A Helical Minibinder for an Anti-Sigma Factor Antagonist

The target is an anti-sigma factor antagonist from an unclassified member of the Syntrophobacteraceae; the sequence shown may be only one domain of it.

Target sequence: MKINELKNDNVVILELEGRLDSSSLSDIESRLPGLIASGEQNILLDFSRLDYINSAGLRVLILAGKQLRKTGGRIVLCSMQEYIKEVFDISGFSNFFKILGSQSEALEAFR

Starting binder sequence: MTLKEEAEMLYNEVYREARKNPKVNEQLFEAIELHKELLDEDDDEELKERIEALKDFLASIKKMSQ

Folding the sequences together gives this model.
Amino acid sequence: MKINELKNDNVVILELEGRLDSSSLSDIESRLPGLIASGEQNILLDFSRLDYINSAGLRVLILAGKQLRKTGGRIVLCSMQEYIKEVFDISGFSNFFKILGSQSEALEAFR
Amino acid sequence: MTLKEEAEMLYNEVYREARKNPKVNEQLFEAIELHKELLDEDDDEELKERIEALKDFLASIKKMSQ
């Protein structure tokens, strides 16, 4: 899995490419909590190039959201392909996150 | 009934319905186990969110069996 990190104003953007599963979590598992611990409060994950997610990937995102809520921060997800969104919907995890159609819509949510 | 007891009751119902439904695959069973893991929570607002997520999952499983 590949992560492209950008910053727009006070929002850190992580553009994810590939798979979020047990074999590919090491980068995001260290990077996401590290960003939060360093004081970042506004994190946007872009799913436009993500092809797969399983429960191990979902766990990482859920724990990051919980960590952010402790400091008044938030995590927003965007640009999911429909089959990725279905995983969240069917498994009941869609309500854990704000999920928007595009990066530009998601950036407006932080304003 | 406590929020933790309600969440556990819903988890058990999700598990029972999933076992009956041949359309529930390995990925969805992994999601069920994640729900179980997330019940180890002391914050009432987090538990309310977990309860709503379990209700949504249960509804999804029941739709799949029709």

Every structure and binding outcome below was computed, the outcomes from predicted interface scores, and none has been measured.

1. The first design carried the mutation Phe57Leu, in the binder's third helix. Phe57 lay against Ile90 and Ser91, on a helix of the target. In simulations of the complex, the Phe57Leu variant was predicted to bind about as favorably as the incumbent, which was therefore kept. Leu57 made only slight contact with the same two residues. Elsewhere, binder Glu30 gained a hydrogen bond to target Ser55, while binder Glu41 lost its salt bridge with target Lys66. Leucine is smaller than phenylalanine but still nonpolar, which may be why the substitution was tolerated.

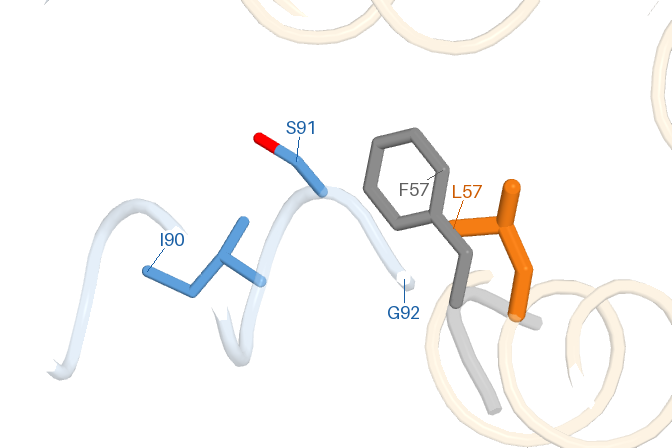
Phe57Leu on the binder, with the old side chain in gray, the new one in orange, and target residues Ile90, Ser91 and Gly92 in blue. In every panel, a dashed line is a polar contact in that particular model; some don't hold up in repeat predictions, and the text doesn't count them.

2. The next design, again built on the starting sequence, carried His35Thr in the second helix. The side chain of His35 hydrogen-bonded to the backbone of target Ser91, and its ring rested on target Phe93. The predicted effect of the mutation was strongly unfavorable for binding, and the incumbent stayed. Thr35 kept only marginal contact with Ser91 and Phe93, and the hydrogen bond was gone. In the third helix, Glu49 and Ala53 also lost their contacts with target Phe96. Threonine is probably too small to replace both the polar and the aromatic contacts of histidine.

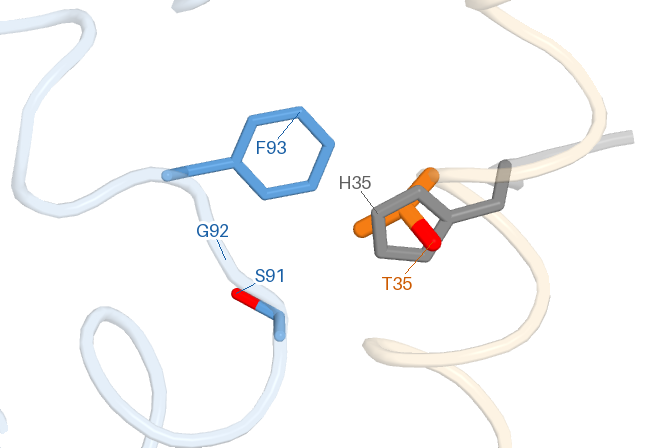
His35Thr on the binder, shown with target residues Ser91, Gly92 and Phe93.

3. This design combined Leu28Arg + Glu37Trp + Phe57Tyr. In the second helix, Leu28 touched target Ile90, and Glu37 formed a salt bridge with target Arg59; Phe57, in the third, covered Ile90 and Ser91. Bearing all three substitutions, the binder was predicted to bind the target less strongly, and the incumbent was retained. The new side chains did find partners: Arg28 paired with target Glu86, Trp37 lay over Arg59, Ile62 and Leu63, and Tyr57 stayed on Ile90. The whole binder shifted, however, and Leu34 and His35 both lost contact with target Phe93. That loss may outweigh the gains, but the three mutations cannot be separated.

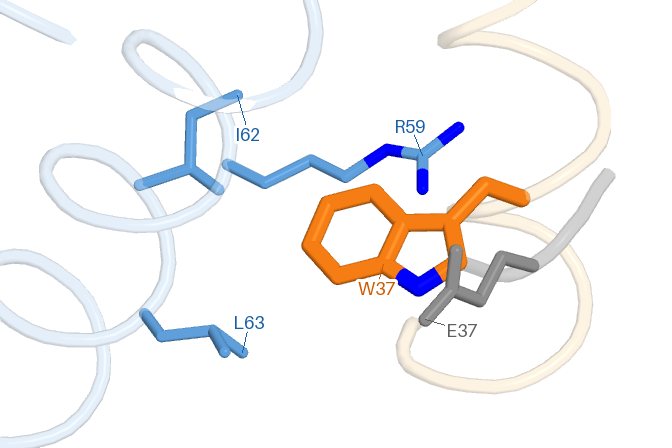
Glu37Trp on the binder, shown with target residues Arg59, Ile62 and Leu63.

4. Here the mutations were Leu34His + Glu49Lys + Phe57Gln. Leu34, in the second helix, nestled among Ser55, Leu58, Arg59 and Phe93 of the target. Glu49, in the third, formed a salt bridge with target Arg69 and touched Phe96, while Phe57 lay on Ile90 and Ser91. In simulations with the target, this variant was predicted to bind far less favorably than the incumbent, which stayed in place. The model could not place the binder reliably, so no new contacts can be read. One plausible liability is Lys49, which would bring a positive charge toward Arg69.

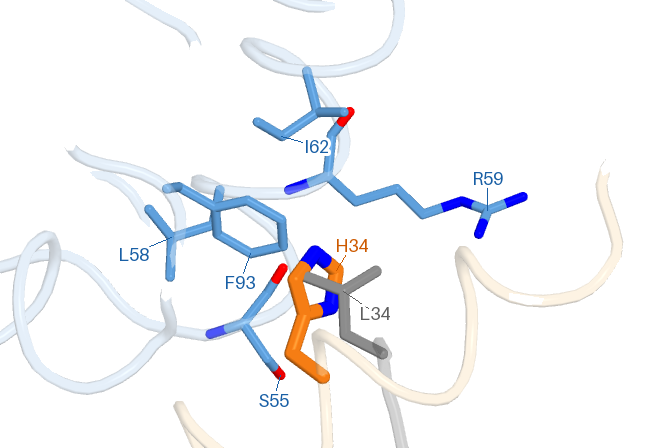
Leu34His on the binder, shown with target residues Ser55, Leu58, Arg59, Ile62 and Phe93.

5. The design Glu30Leu + Glu49Arg + Phe57Tyr followed. Glu30, in the second helix, only grazed target Asn54 and Ser55; Glu49 held its salt bridge with Arg69 and its contact with Phe96; Phe57 covered Ile90 and Ser91. The predicted effect was strongly unfavorable for binding, and the incumbent was unchanged. Tyr57 kept its predecessor's contacts and added Gly92, and Leu30 still brushed Ser55. Arg49, by contrast, sat beside target Arg69 with like charge facing like charge. That repulsion is a reasonable suspect, though the design does not isolate it.

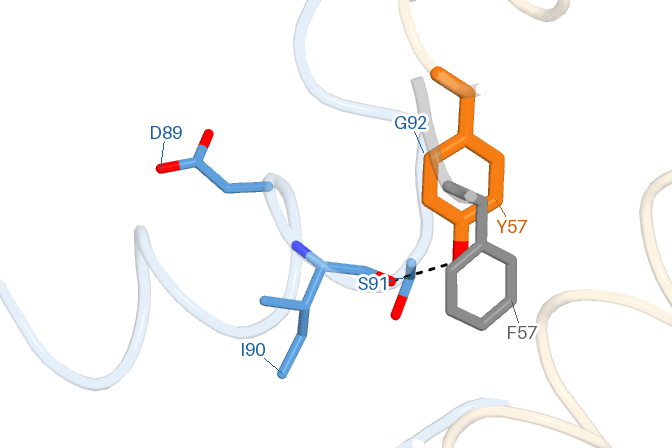
Phe57Tyr on the binder, shown with target residues Asp89, Ile90, Ser91 and Gly92.

6. Glu37Phe was then tried alone. In the incumbent, Glu37 lay along target Arg59 and formed a salt bridge with it. Bearing Phe37, the binder was predicted to bind the target with essentially unchanged strength, so the incumbent was kept. The salt bridge disappeared, but the phenylalanine ring still rested on Arg59, and binder Glu46 gained contact with target Lys66. The long arginine side chain can probably accept either an acidic partner or a flat nonpolar one.

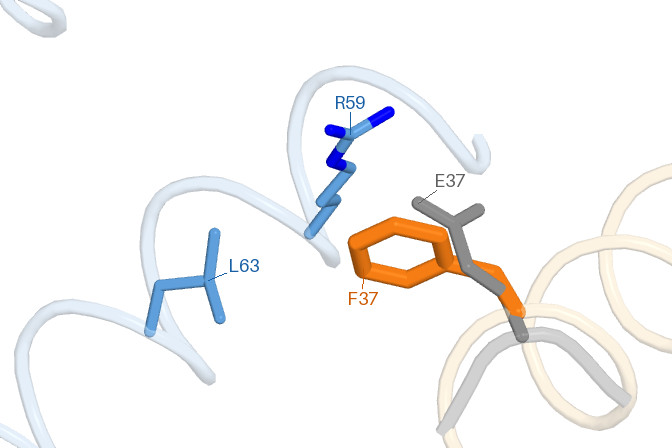
Glu37Phe on the binder, shown with target residues Arg59 and Leu63.

7. Met64Phe altered a residue near the end of the third helix, where Met64 made only glancing contact with target Ile90. In simulations of the complex, the Met64Phe variant was predicted to bind about as favorably as the incumbent, which was not replaced. Phe64 made fuller contact with Ile90, as a larger nonpolar side chain might. The contacts do not explain why this brought no predicted benefit.

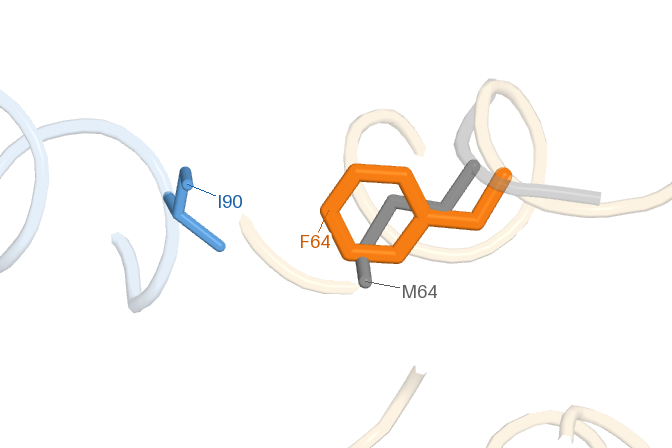
Met64Phe on the binder, shown with target residue Ile90.

8. The next design joined Glu41Gln + Glu49Lys + Ala53Leu. Glu41 formed a salt bridge with target Lys66, Glu49 paired with Arg69 and touched Phe96, and Ala53 sat against Phe96. The predicted effect was strongly unfavorable for binding, and the incumbent stood. Gln41 made no lasting contact with the target. Lys49 hydrogen-bonded to the backbone of Asn95, and Leu53 reached both Asn95 and Phe96. Binder Asp42 took up a salt bridge with Lys66, but Glu46 lost its own with Arg69. Removing negative charge opposite a basic patch probably hurt, although Leu53 may have contributed.

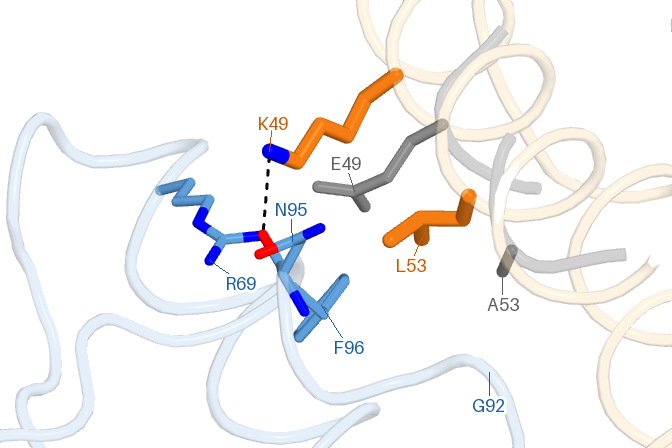
Glu49Lys and Ala53Leu on the binder, shown with target residues Arg69, Gly92, Asn95 and Phe96.

9. Gln27Tyr + Glu49Pro + Met64Gln came next. The side chain of Gln27, in the second helix, hydrogen-bonded to the backbone of target Ile53; Glu49 held Arg69 and Phe96; Met64 skimmed Ile90. Bearing these substitutions, the binder was predicted to bind the target much less strongly, and the incumbent was retained. Tyr27 lay on Asn54, Val87 and Ser91, and Gln64 changed little, but Pro49 lost all steady contact with the target. Proline also tends to disrupt helices, so it is the likeliest culprit, though not a proven one.

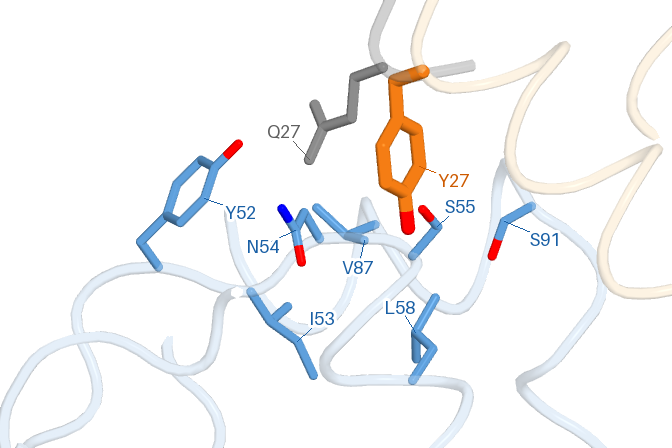
Gln27Tyr on the binder, shown with target residues Tyr52, Ile53, Asn54, Ser55, Leu58, Val87 and Ser91.

10. Ser60Asn was a single mutation in the third helix. The side chain of Ser60 hydrogen-bonded to the backbone of target Ile90 and also touched that residue. In simulations of the complex, the Ser60Asn variant was predicted to bind more favorably than the incumbent, and it became the new one. Asn60 kept the bond to the Ile90 backbone and added another to the backbone of Asp89. Nearby, Gln27 gained contact with target Val87, and Ala53 with Gly92. Asparagine's longer polar side chain probably allowed the additional hydrogen bond.

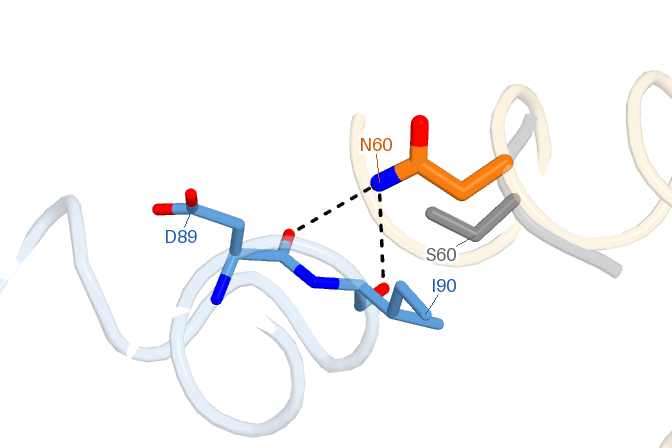
Ser60Asn on the binder, shown with target residues Asp89 and Ile90.

11. Built on the Asn60 design, this one carried Leu34Pro + Glu46Tyr + Phe57Trp. Leu34 still filled the space between Ser55, Leu58, Arg59 and Phe93. Glu46 lay on target Lys66 and formed a salt bridge with Arg69, and Phe57 covered Ile90 and Ser91. The predicted effect was strongly unfavorable for binding, so the Asn60 design remained the incumbent. Pro34 kept most of its predecessor's contacts but lost Arg59. Tyr46 touched Lys66 and Arg69 without a salt bridge, while Trp57 gained a hydrogen bond to the backbone of Ile90. Proline within the second helix may have been the main cost.

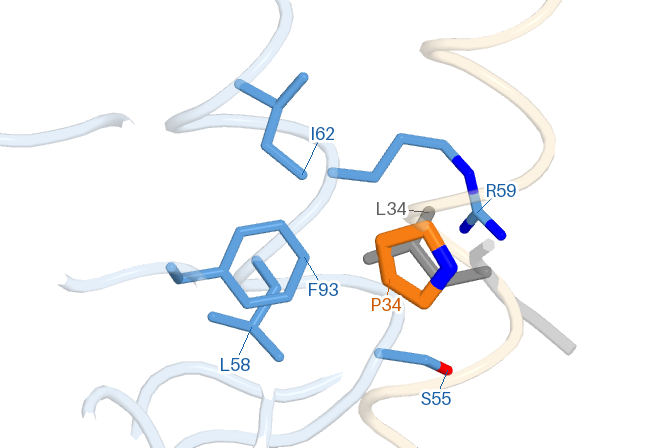
Leu34Pro on the binder, shown with target residues Ser55, Leu58, Arg59, Ile62 and Phe93.

12. The mutations Asn12Glu + Ala31Phe + Glu46Asp were made together. Asn12, in the first helix, had no lasting contact with the target; Ala31, in the second, only grazed Ser55, Ser91 and Phe93; Glu46 touched Lys66 and paired with Arg69. Bearing all three, the binder was predicted to bind the target more strongly, and it became the incumbent. Glu12 remained away from the target. Phe31 lay against Asn54, Ser55, Leu58, Val87, Ser91 and Phe93, and Asp46 formed salt bridges with both Lys66 and Arg69. The broad new nonpolar contact of Phe31 is a likely contributor, but the shares were not separated.

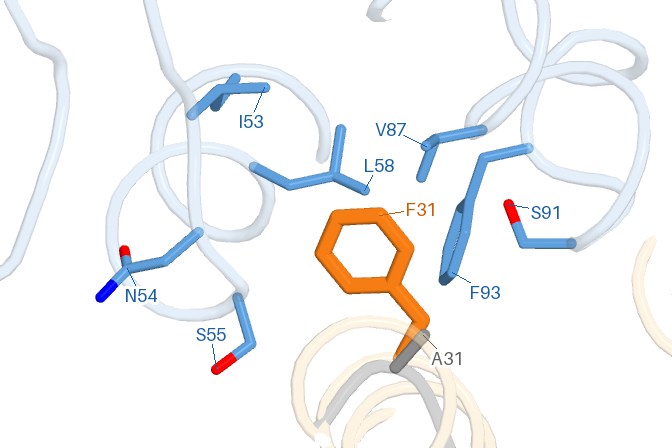
Ala31Phe on the binder, shown with target residues Ile53, Asn54, Ser55, Leu58, Val87, Ser91 and Phe93.

13. Glu49Val + Glu52Val + Ala53Gly changed three positions in the third helix. In the new incumbent, Glu49 touched Phe96 but no longer paired with Arg69, Glu52 grazed Asn95, and Ala53 sat on Gly92, Asn95 and Phe96. In simulations with the target, the variant was predicted to bind about as favorably as the incumbent, which was kept. Val49 rested on Asn95 and Phe96, Val52 changed little, and Gly53 retained only faint contacts. Asp56 also lost its hydrogen bond to Asn95. The nonpolar contact of Val49 may have offset these losses.

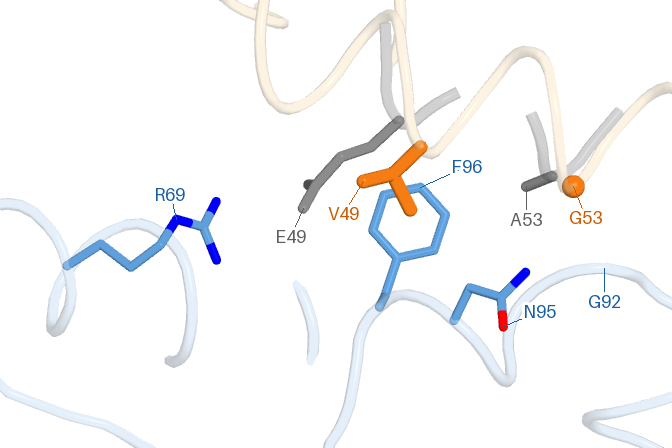
Ala53Gly and Glu49Val on the binder, shown with target residues Arg69, Gly92, Asn95 and Phe96.

14. The next design carried Glu8Leu + His35Tyr + Asp42Phe. Glu8, in the first helix, did not touch the target; His35 bonded to the Ser91 backbone and lay on Phe93; Asp42, in a loop, formed a salt bridge with Lys66. The predicted effect was strongly unfavorable for binding, and the incumbent held. Tyr35 preserved the hydrogen bond and added Phe96, and Leu8 stayed clear of the target. Phe42 covered Ile62 and Lys66 but gave up the salt bridge, and Glu37 lost its own with Arg59. The lost charge pairing may matter, yet the contacts do not fully account for so large a drop.

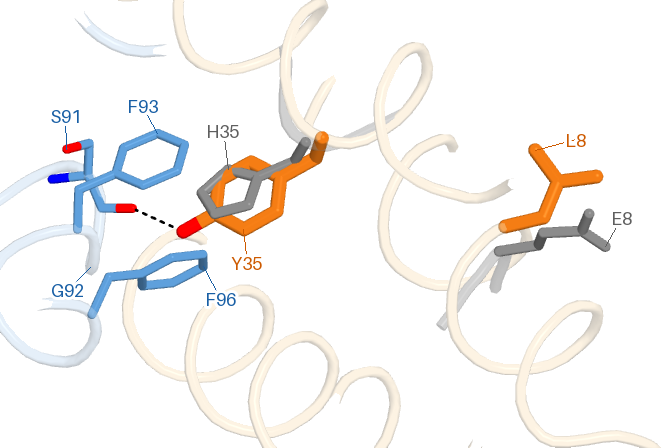
His35Tyr and Glu8Leu on the binder, shown with target residues Ser91, Gly92, Phe93 and Phe96.

15. Glu49Ala tested position 49 by itself. Glu49 touched target Phe96 and had no salt bridge in this incumbent. Bearing Ala49, the binder was predicted to bind the target with essentially unchanged strength, and the incumbent remained. Ala49 still touched Phe96. With no charge pair to lose, the smaller side chain probably sufficed.

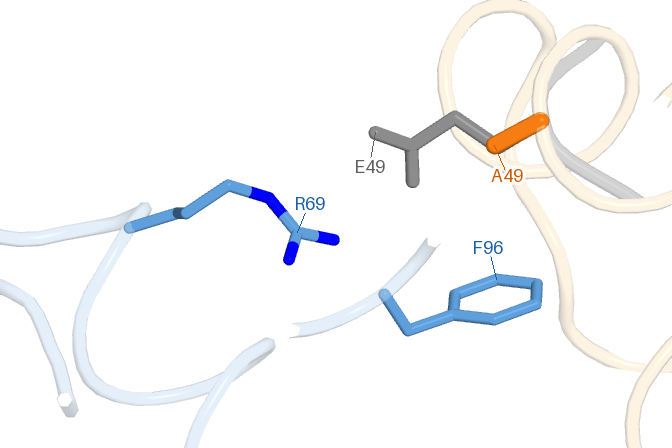
Glu49Ala on the binder, shown with target residues Arg69 and Phe96.

16. Glu30Lys + Phe31Tyr + Leu34Tyr altered one face of the second helix. Glu30 grazed Asn54 and Ser55, Phe31 held its broad contact from Asn54 to Phe93, and Leu34 sat among Ser55, Leu58, Arg59 and Phe93. In simulations with the target, the variant was predicted to bind far less favorably than the incumbent, which stayed. No dependable placement emerged, so the new contacts are unknown. Two tyrosines would add bulk and polar groups to a nonpolar area, a possible cause.

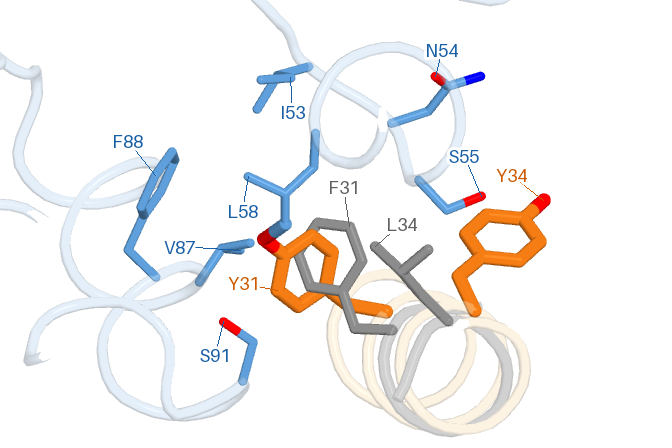
Phe31Tyr and Leu34Tyr on the binder, shown with target residues Ile53, Asn54, Ser55, Leu58, Val87, Phe88 and Ser91.

17. Phe31Gln + His35Met + Glu52Asn replaced two central residues of the second helix and one at the edge of the third. Phe31 spanned Asn54, Ser55, Leu58, Val87, Ser91 and Phe93; His35 held the Ser91 backbone and Phe93; Glu52 grazed Asn95. The predicted effect was strongly unfavorable for binding, and the incumbent was retained. Again the model gave no trustworthy placement. Losing the aromatic ring at 31 and the polar ring at 35 is a plausible explanation.

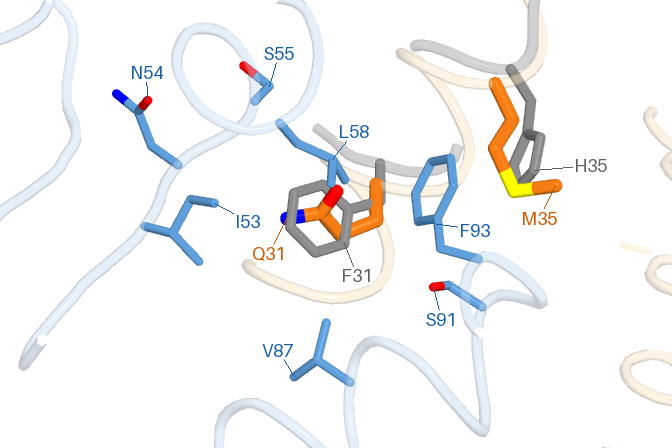
Phe31Gln and His35Met on the binder, shown with target residues Ile53, Asn54, Ser55, Leu58, Val87, Ser91 and Phe93.

The best design overall was therefore the one from the twelfth paragraph, carrying Asn12Glu + Ala31Phe + Glu46Asp + Ser60Asn relative to the start. It was predicted to bind far better than the starting binder.

Final binder sequence: MTLKEEAEMLYEEVYREARKNPKVNEQLFEFIELHKELLDEDDDEDLKERIEALKDFLANIKKMSQ

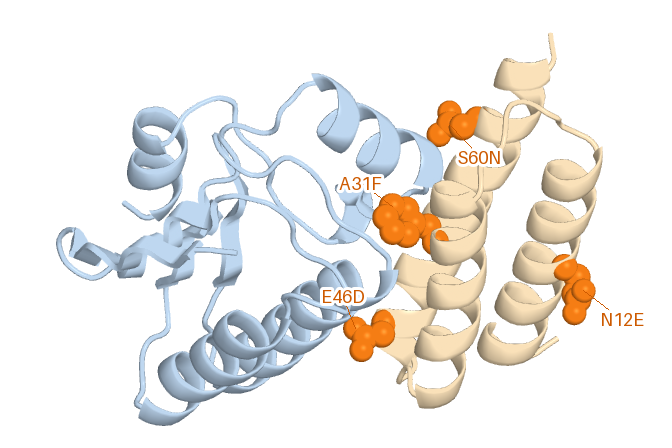
The whole final complex, with the target in pale blue, the binder in pale orange, and the side chains that differ from the start as orange spheres.

What this target wants from a binder, as far as the predictions show, is a nonpolar center flanked by well-placed polar and acidic groups. At the center, they favor phenylalanine at 31 and leucine at 34, against Ser55, Leu58 and Phe93; every replacement tried there after those residues were in place fared much worse, though always in company. Histidine at 35 has the firmest support, because threonine alone was strongly unfavorable. Asparagine at 60 is also supported by a single mutation, and suits the exposed backbone at Asp89 and Ile90.

Around Lys66 and Arg69, the predictions favor acidic side chains at 41, 42 and 46, although none was tested alone. Position 49 tolerates a small neutral residue, but lysine, arginine and proline appeared there only in designs that fared much worse. Position 37 accepts phenylalanine in place of glutamate, and position 57 accepts leucine in place of phenylalanine; polar or larger replacements at 57 appeared only in weaker predicted designs. The predictions thus advise against positive charge facing Arg69, proline within the contacting helices, and polar substitutions in the nonpolar center. They also caution that a new contact does not by itself make a better binder.